The target is the ribonuclease P protein component from Bacillota.

Target sequence: MFELPRRRMLKRRNDFQRVYRKGRSLANRYFVLYVFESEELAGRVGFAAGKKLGCAVKRNRVKRLLRESYRLHQQELRPGVALLLVGRQAMLDVKCPVVEKAFISLGRKAGIFKKD

Starting nanobody, numbered sequentially along its chain: QVQLVESGGGLVQPGGSLRLSCAASGRSFFYFLMNWVRQPPGKGLEWVSGISQRGNWKTYADSVEGRFTIIRDNDKKMVYLQMTSLKTEDTAVYYCARDDPSDGDFAYEGQGTQVTVSS

Predicted structure:
């Protein structure tokens, strides 16, 4: 089980906004993946779940599923990117393996993994 | 701030084709990943397809992959959904939507366009 320390998080509003506005994104049924090429923010990650998803319990579950999927595969990521993962309502009805598979699939399409 | 107007829906037989259009207004159009979502009769919204800001990354729900193609024209601020091999389960109101990271859900403002696939 791999640690994901707080220093790896996107903390500043300005950094979050840079990934969101200047990054490129793609989506699947479960979440949106934003990818920002940046040596300054390389290795940073953010997780979001908006108020439209429901109460704090539901939003925290969505963030936890995304964080877990990222954490388990973080060693496979290529350098030079910052990521933002934004959960969708469909995540409320699924468990970790589904989100993890979706993360791997979407990440491959986005080119965020190391090449062999 | 961004208005989205859908068109191109209609009644079509199974196996038929339609092309949906989404006209966007506002300066921020090309900053957003754009999506098509749909609402089947008596059901909630389901995501259909998404296209990245530059149009080079396209994603599709499993149920439509291979049959639908999403396209965007940033100069004209248009998004399209080319639908082929339509099935009765594709019957829905289709909406063009952008993602809003602060809300964690789709932002759509149009009335949608009805697609009905029936014999």
């Amino acid at each position: 089980m791999f640690e994901l320390p707080r220093r790896r998080m996107l903390k500043r509003r300005n950094d979050f906004q840079r990934v969101y506005r200047k990054g490129r994104s793609l989506a699947n049924r479960y979440f949106v993946l934003y990818v920002f090429e940046s040596e300054e923010l390389a290795g940073r990650v953010g997780f979001a779940a908006g108020k439209k998803l429901g109460c704090a319990v539901k939003r925290n579950r969505v963030k936890r599923l995304l964080r877990e999927s990222y954490r388990l595969h973080q060693q496979e990521l290529r350098p030079g990117v910052a990521l933002l993962l934004v959960g969708r309502q469909a995540m409320l009805d699924v468990k970790c393996p589904v989100v993890e598979k979706a993360f791997i699939s979407l990440g491959r399409k986005a080119g965020i993994f190391k090449k062999d | 701030q961004v208005q989205l107007v859908e068109s191109g829906g209609g009644l079509v037989q199974p196996g038929g084709s339609l092309r949906l259009s989404c006209a966007a207004s506002g300066r921020s159009f090309f900053y957003f990943l754009m999506n098509w979502v749909r609402q089947p009769p008596g059901k909630g919204l389901e995501w259909v397809s998404g296209i990245s800001q530059r149009g080079n990354w396209k994603t599709y729900a499993d149920s439509v992959e291979g049959r639908f193609t999403i396209i965007r024209d940033n100069d004209k601020k248009m998004v399209y959904l080319q639908m082929t091999s339509l099935k009765t389960e594709d019957t829905a109101v289709y909406y063009c939507a952008r993602d809003d990271p602060s809300d964690g859900d789709f932002a759509y403002e149009g009335q949608g366009t009805q697609v009905t696939v029936s014999s």

Every structure here, and every gain, loss or tie in binding, is a computed estimate rather than a measurement.

Is the F32Y variant, mutated in the binder's CDR1 loop, worth pursuing for binding?

Prediction: Not for binding, which is about unchanged. Phenylalanine only grazes target Y20, and tyrosine does the same, so the added hydroxyl appears to find no partner. The starting design remains the current lead.

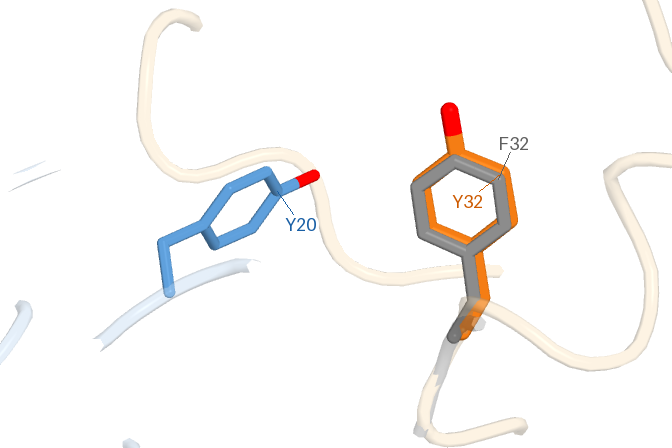
F32Y beside target Y20, with the old side chain in gray, the new one in orange and target residues in blue. The close-ups each come from a single predicted structure, whose polar contacts are dashed; only those that persist from model to model count as bonds in the text.

What does D103Y, in CDR3, do to the strength of the complex?

Prediction: Nothing notable, so D103 stays. The aspartate lies against target K52 and forms a salt bridge with it. Tyrosine gives up the charge pair but keeps the packing, which suggests that this salt bridge is dispensable.

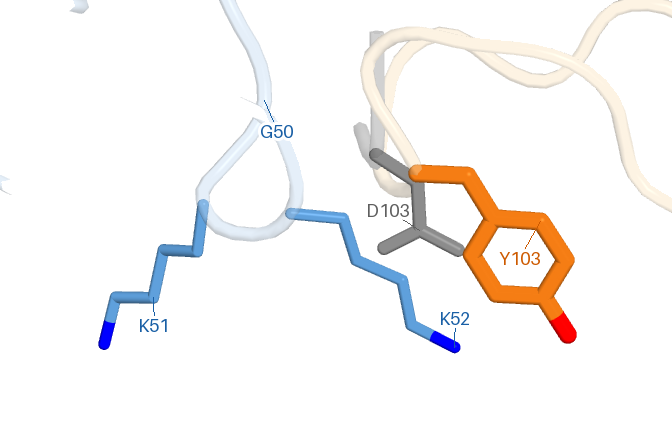
D103Y with target G50, K51 and K52.

How does a design with S52T, in CDR2, compare with the current lead?

Prediction: It probably underperforms by a wide margin. Binder S52 only brushes target S25, yet with threonine the nanobody has no reliable placement on the target. A plausible reading is that there is no room for the extra methyl group.

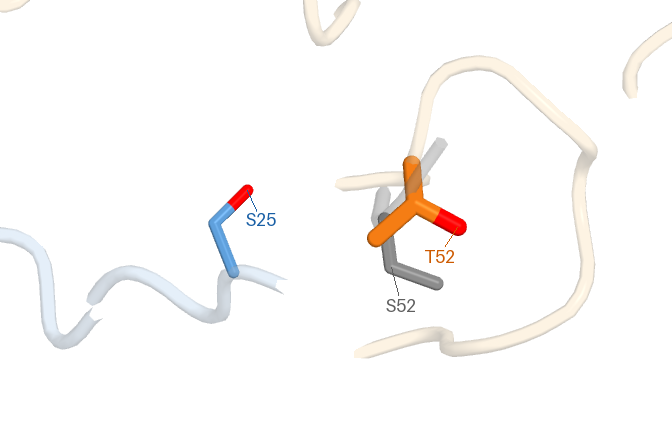
S52T near target S25.

What is the net effect on binding when the current lead takes the CDR2 mutation R54D?

Prediction: A net gain. Binder R54 rests against target R24, putting positive charges side by side. Aspartate keeps the contact and replaces that likely repulsion with a salt bridge, while binder L33 picks up packing against target V32. The R54D design becomes the current lead.

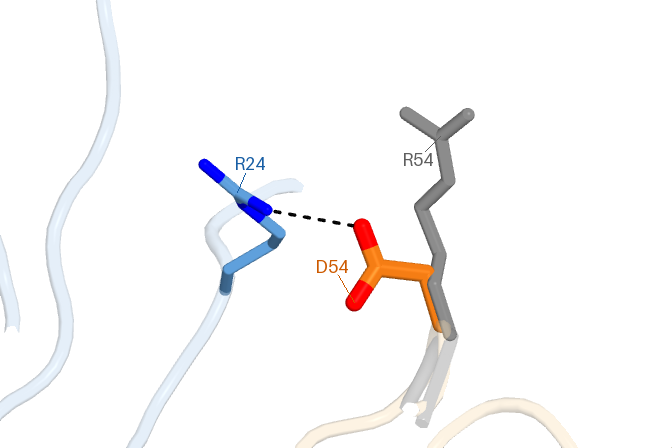
R54D with target R24.

Is L33I, in CDR1, worth pursuing?

Prediction: No, it binds far worse. Leucine nestles against target L26, A27 and V32, whereas isoleucine meets S25 instead. Binder Q53 loses its hydrogen bond to the target S25 backbone, and D54 its salt bridge to target R24. New contacts from binder W47 to target R88 and binder D99 to target Y20 do not compensate. Branching closer to the backbone seems to shift the whole fit.

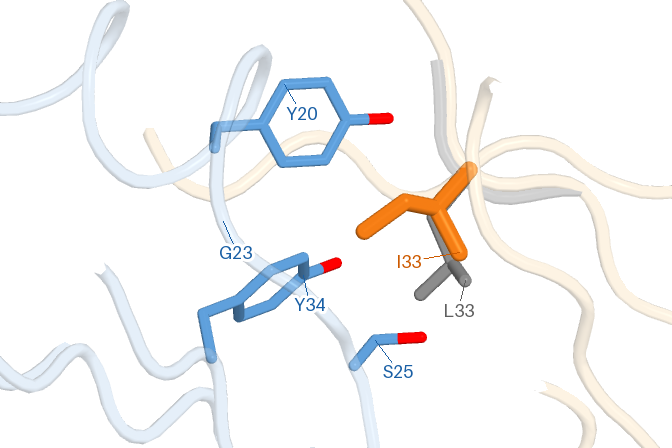
L33I with target Y20, G23, S25 and Y34, the old binder laid onto the new pose.

What does G104E, in CDR3, do to the strength of the complex?

Prediction: It weakens it. The glycine skims target G50, L53 and the stretch from V86 to Q89. Glutamate presses against G50 but forms no salt bridge with nearby target R88, so it may be crowding an unpaired charge into a tight space.

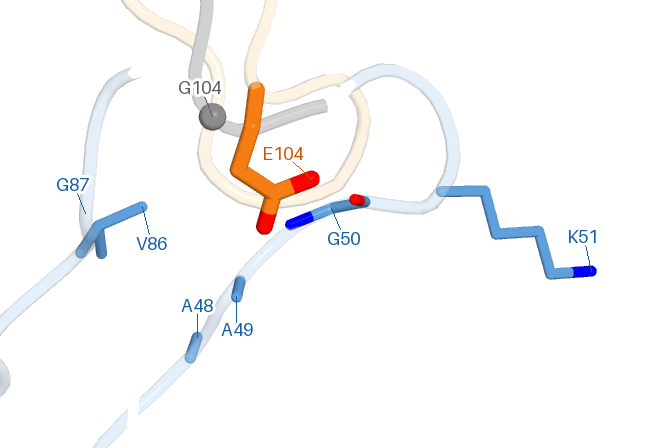
G104E among target A48, A49, G50, K51, V86 and G87.

How does S52Y fare against the current lead?

Prediction: It probably falls far short. Serine's light touch on target S25 gives way to a complex with no dependable arrangement. A large ring and the much smaller threonine both fail here, pointing to a need for a very small side chain.

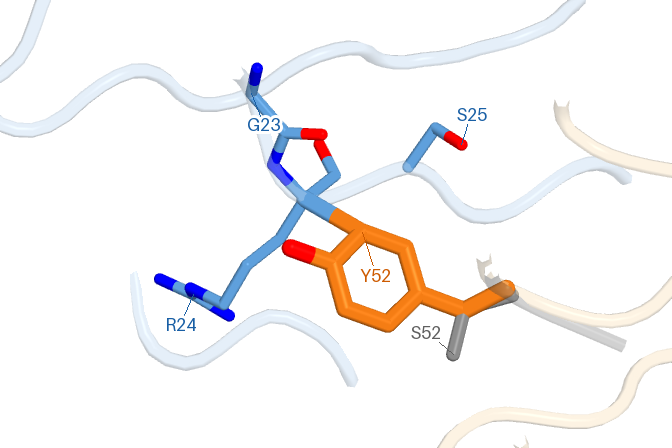
S52Y with target G23, R24 and S25.

What is the net effect on binding of N35W, just past the CDR1 loop?

Prediction: A large net loss. Asparagine hydrogen-bonds to target R88, and with tryptophan in its place the binder cannot be positioned with confidence. The bulky indole lacks the amide oxygen that suits an arginine and may not fit at all.

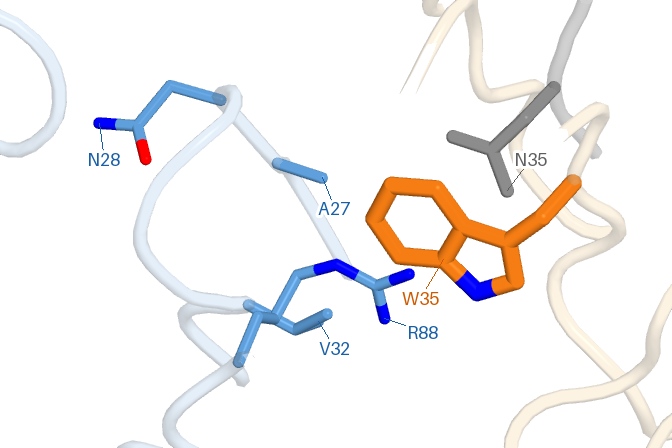
N35W with target A27, N28, V32 and R88.

Is the CDR2 variant Q53N worth taking further?

Prediction: No, it binds much worse. Glutamine hydrogen-bonds to both the backbone and the side chain of S25, on a target strand. Asparagine merely grazes target G23, and binder L33 slips off target V32. The amide is the same, but one methylene less apparently leaves it out of reach.

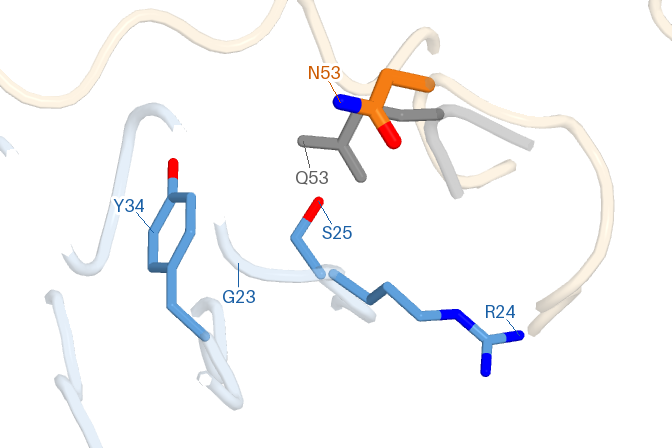
Q53N with target G23, R24, S25 and Y34.

What does W57G, in CDR2, do to the strength of the complex?

Prediction: Nothing notable, and W57 stays. Tryptophan spreads over target R24, S25, L26, V35 and A110, while glycine hardly reaches L26. Binder L33 also loses target V32, and D54 its salt bridge to target R24. The contacts do not explain why losing so much costs so little.

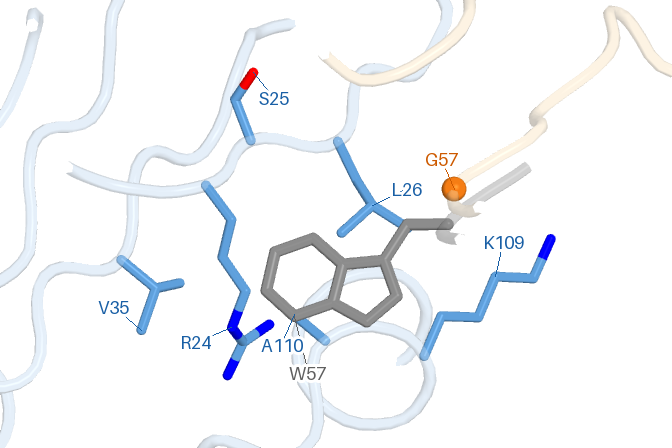
W57G with target R24, S25, L26, V35, K109 and A110.

How does W57L compare with the current lead?

Prediction: It probably matches it, so the lead is unchanged. Of the patch that tryptophan covers, leucine keeps only a hydrophobic contact with target L26, and the salt bridge from binder D54 to target R24 goes again. In this design the large ring looks optional.

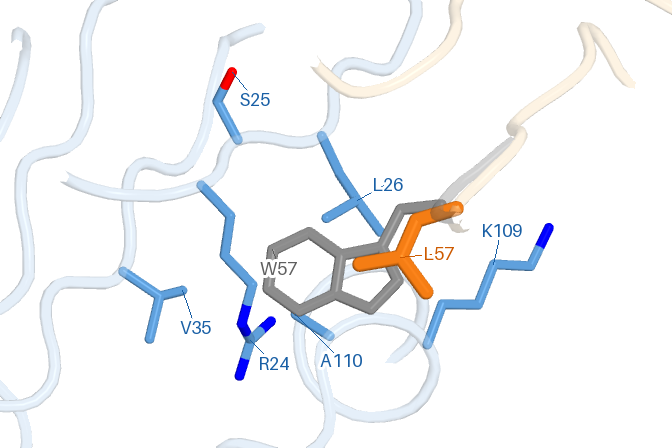
W57L with target R24, S25, L26, V35, K109 and A110.

What is the net effect on binding when CDR3 is altered by S102E?

Prediction: A net gain. Serine makes only glancing contact with target G50 and K51. The longer, negatively charged glutamate reaches target R13 and forms a salt bridge, the likely source of the improvement. The current lead is now R54D/S102E.

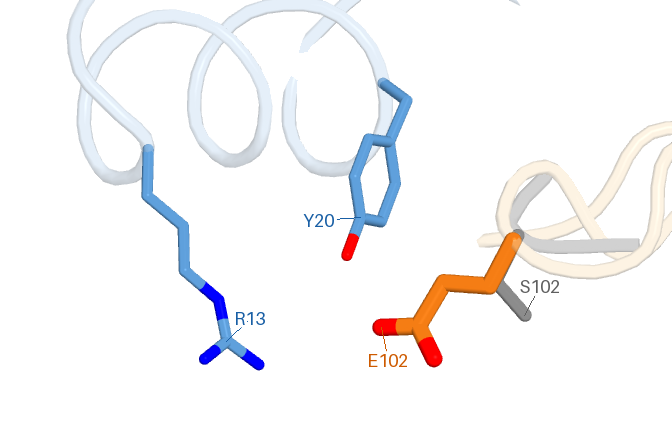
S102E with target R13 and Y20.

Is the N35F variant worth pursuing for binding?

Prediction: No, it binds far worse. Phenylalanine trades the hydrogen bond to target R88 for packing against target A27, which binder W47 no longer contacts. Binder D99 gains a hydrogen bond to target Y34, without rescuing the design. Together with N35W, this suggests that the site suits a compact polar residue better than an aromatic one.

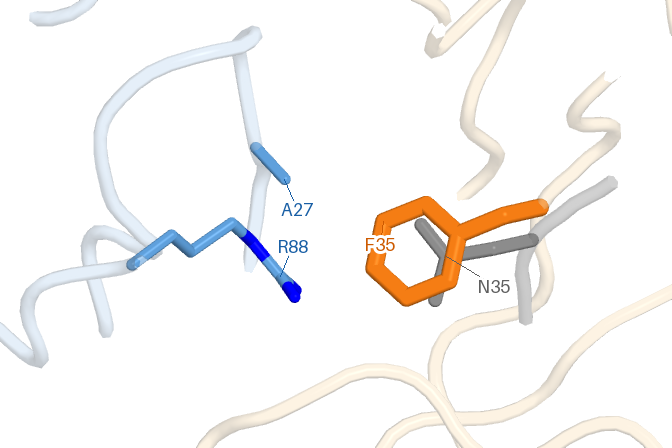
N35F with target A27 and R88.

What does N56D, in CDR2, do to the strength of the complex?

Prediction: It strengthens it. Asparagine scarcely meets target R24, but aspartate, nearly identical in shape, forms a salt bridge with it. An arginine can engage several carboxylates at once, so the new charge plausibly reinforces binder D54. The current lead becomes R54D/N56D/S102E.

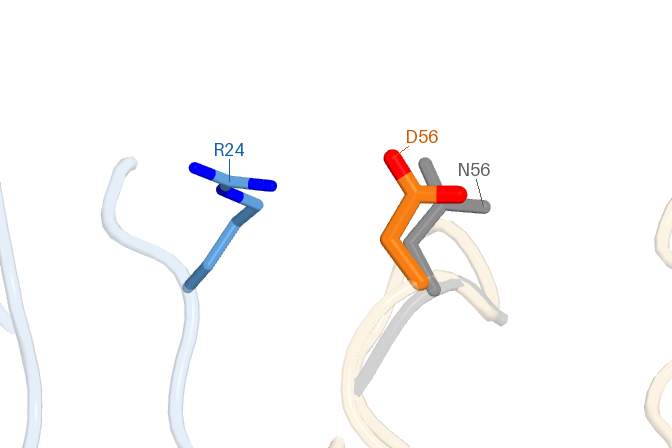
N56D with target R24.

How does F32Y perform when it is made in this current lead?

Prediction: It probably matches the lead, and F32 is kept. Phenylalanine now brushes target R21, while tyrosine holds no stable contact with the target. Binder P101 gains a backbone hydrogen bond to target Y20, with no evident benefit. Position 32 again looks peripheral.

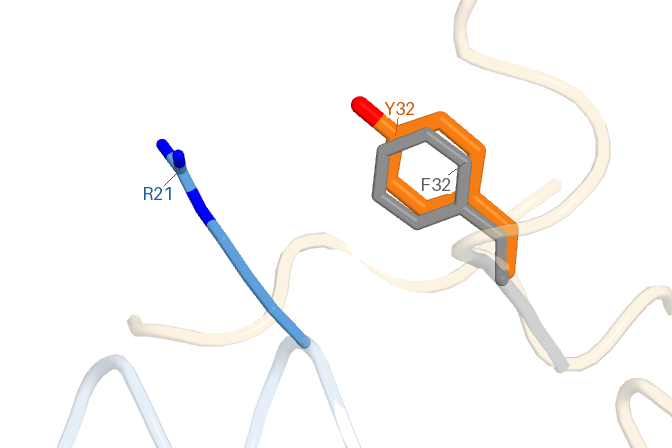
F32Y with target R21.

What is the net effect on binding of W57I?

Prediction: A large net loss. Isoleucine leans on target L26 and K109 but gives up tryptophan's contacts with R24, S25, V35 and A110. Packing is also lost between binder L33 and target V32, binder D54 and target R24, and binder T59 and target L26. Since glycine and leucine are tolerated in an earlier lead, size alone cannot be the reason. Isoleucine's branching, or the mutations added since, may matter.

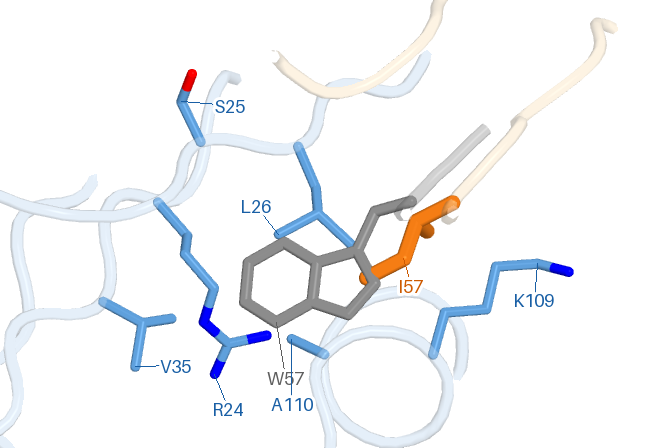
W57I with target R24, S25, L26, V35, K109 and A110.

Is W57A worth pursuing?

Prediction: No, it binds worse. Of tryptophan's partners, alanine retains only target L26. Binder L33 leaves target V32, and target R24 loses both its packing with binder D54 and its salt bridge with D56. Perhaps tryptophan matters more once D56 is present, by steadying R24 near the aspartates. That is uncertain, because no replacement for W57 is tried in both leads.

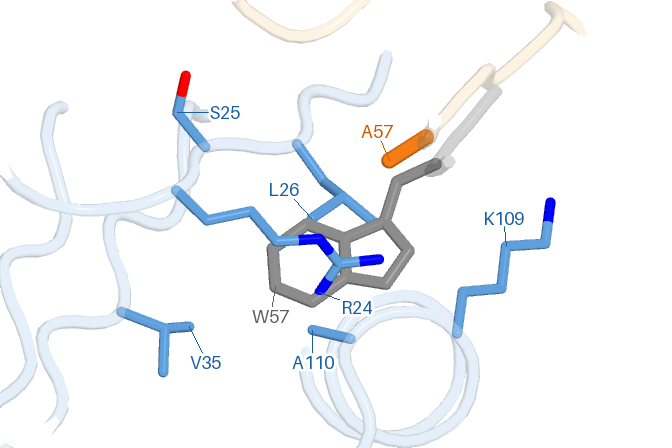
W57A with target R24, S25, L26, V35, K109 and A110.

The best design overall is R54D/N56D/S102E, which is predicted to bind far better than the starting nanobody and has a confidently modelled interface.

Its sequence: QVQLVESGGGLVQPGGSLRLSCAASGRSFFYFLMNWVRQPPGKGLEWVSGISQDGDWKTYADSVEGRFTIIRDNDKKMVYLQMTSLKTEDTAVYYCARDDPEDGDFAYEGQGTQVTVSS

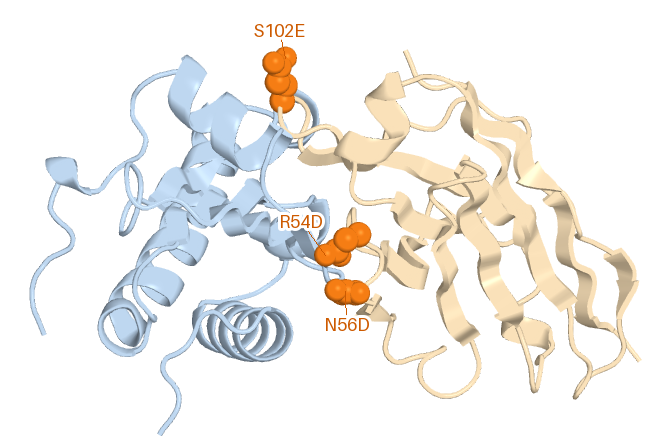
The whole final complex, with the target in pale blue, the binder in pale orange and the side chains of R54D, N56D and S102E as orange spheres.

Against this target, the predictions favor acidic side chains within reach of its arginines: aspartate at binder positions 54 and 56 for target R24, and glutamate at 102. The salt bridge from E102 to target R13 appears when that mutation is introduced but is not among the final design's contacts, so it is the less certain explanation. Placement matters, since glutamate in place of binder G104 lowers predicted binding and the charge on D103 appears expendable.

The predictions also favor a close fit along the target strand from R24 to A27. On the binder, that means leucine at 33 for packing, a small serine at 52, and glutamine at 53, long enough to hydrogen-bond to target S25. Tryptophan is the safest choice at 57 in the final design. Binder W47 and T59 also contact target A27, though neither is varied. Target R88 takes a hydrogen bond from binder N35, alongside a salt bridge from D99 and packing from F106, both also untested.

The changes to avoid, by these predictions, are aromatic rings at binder position 35, extra bulk at 52, and the seemingly mild swaps L33I, S52T and Q53N, each expected to cost a great deal of binding.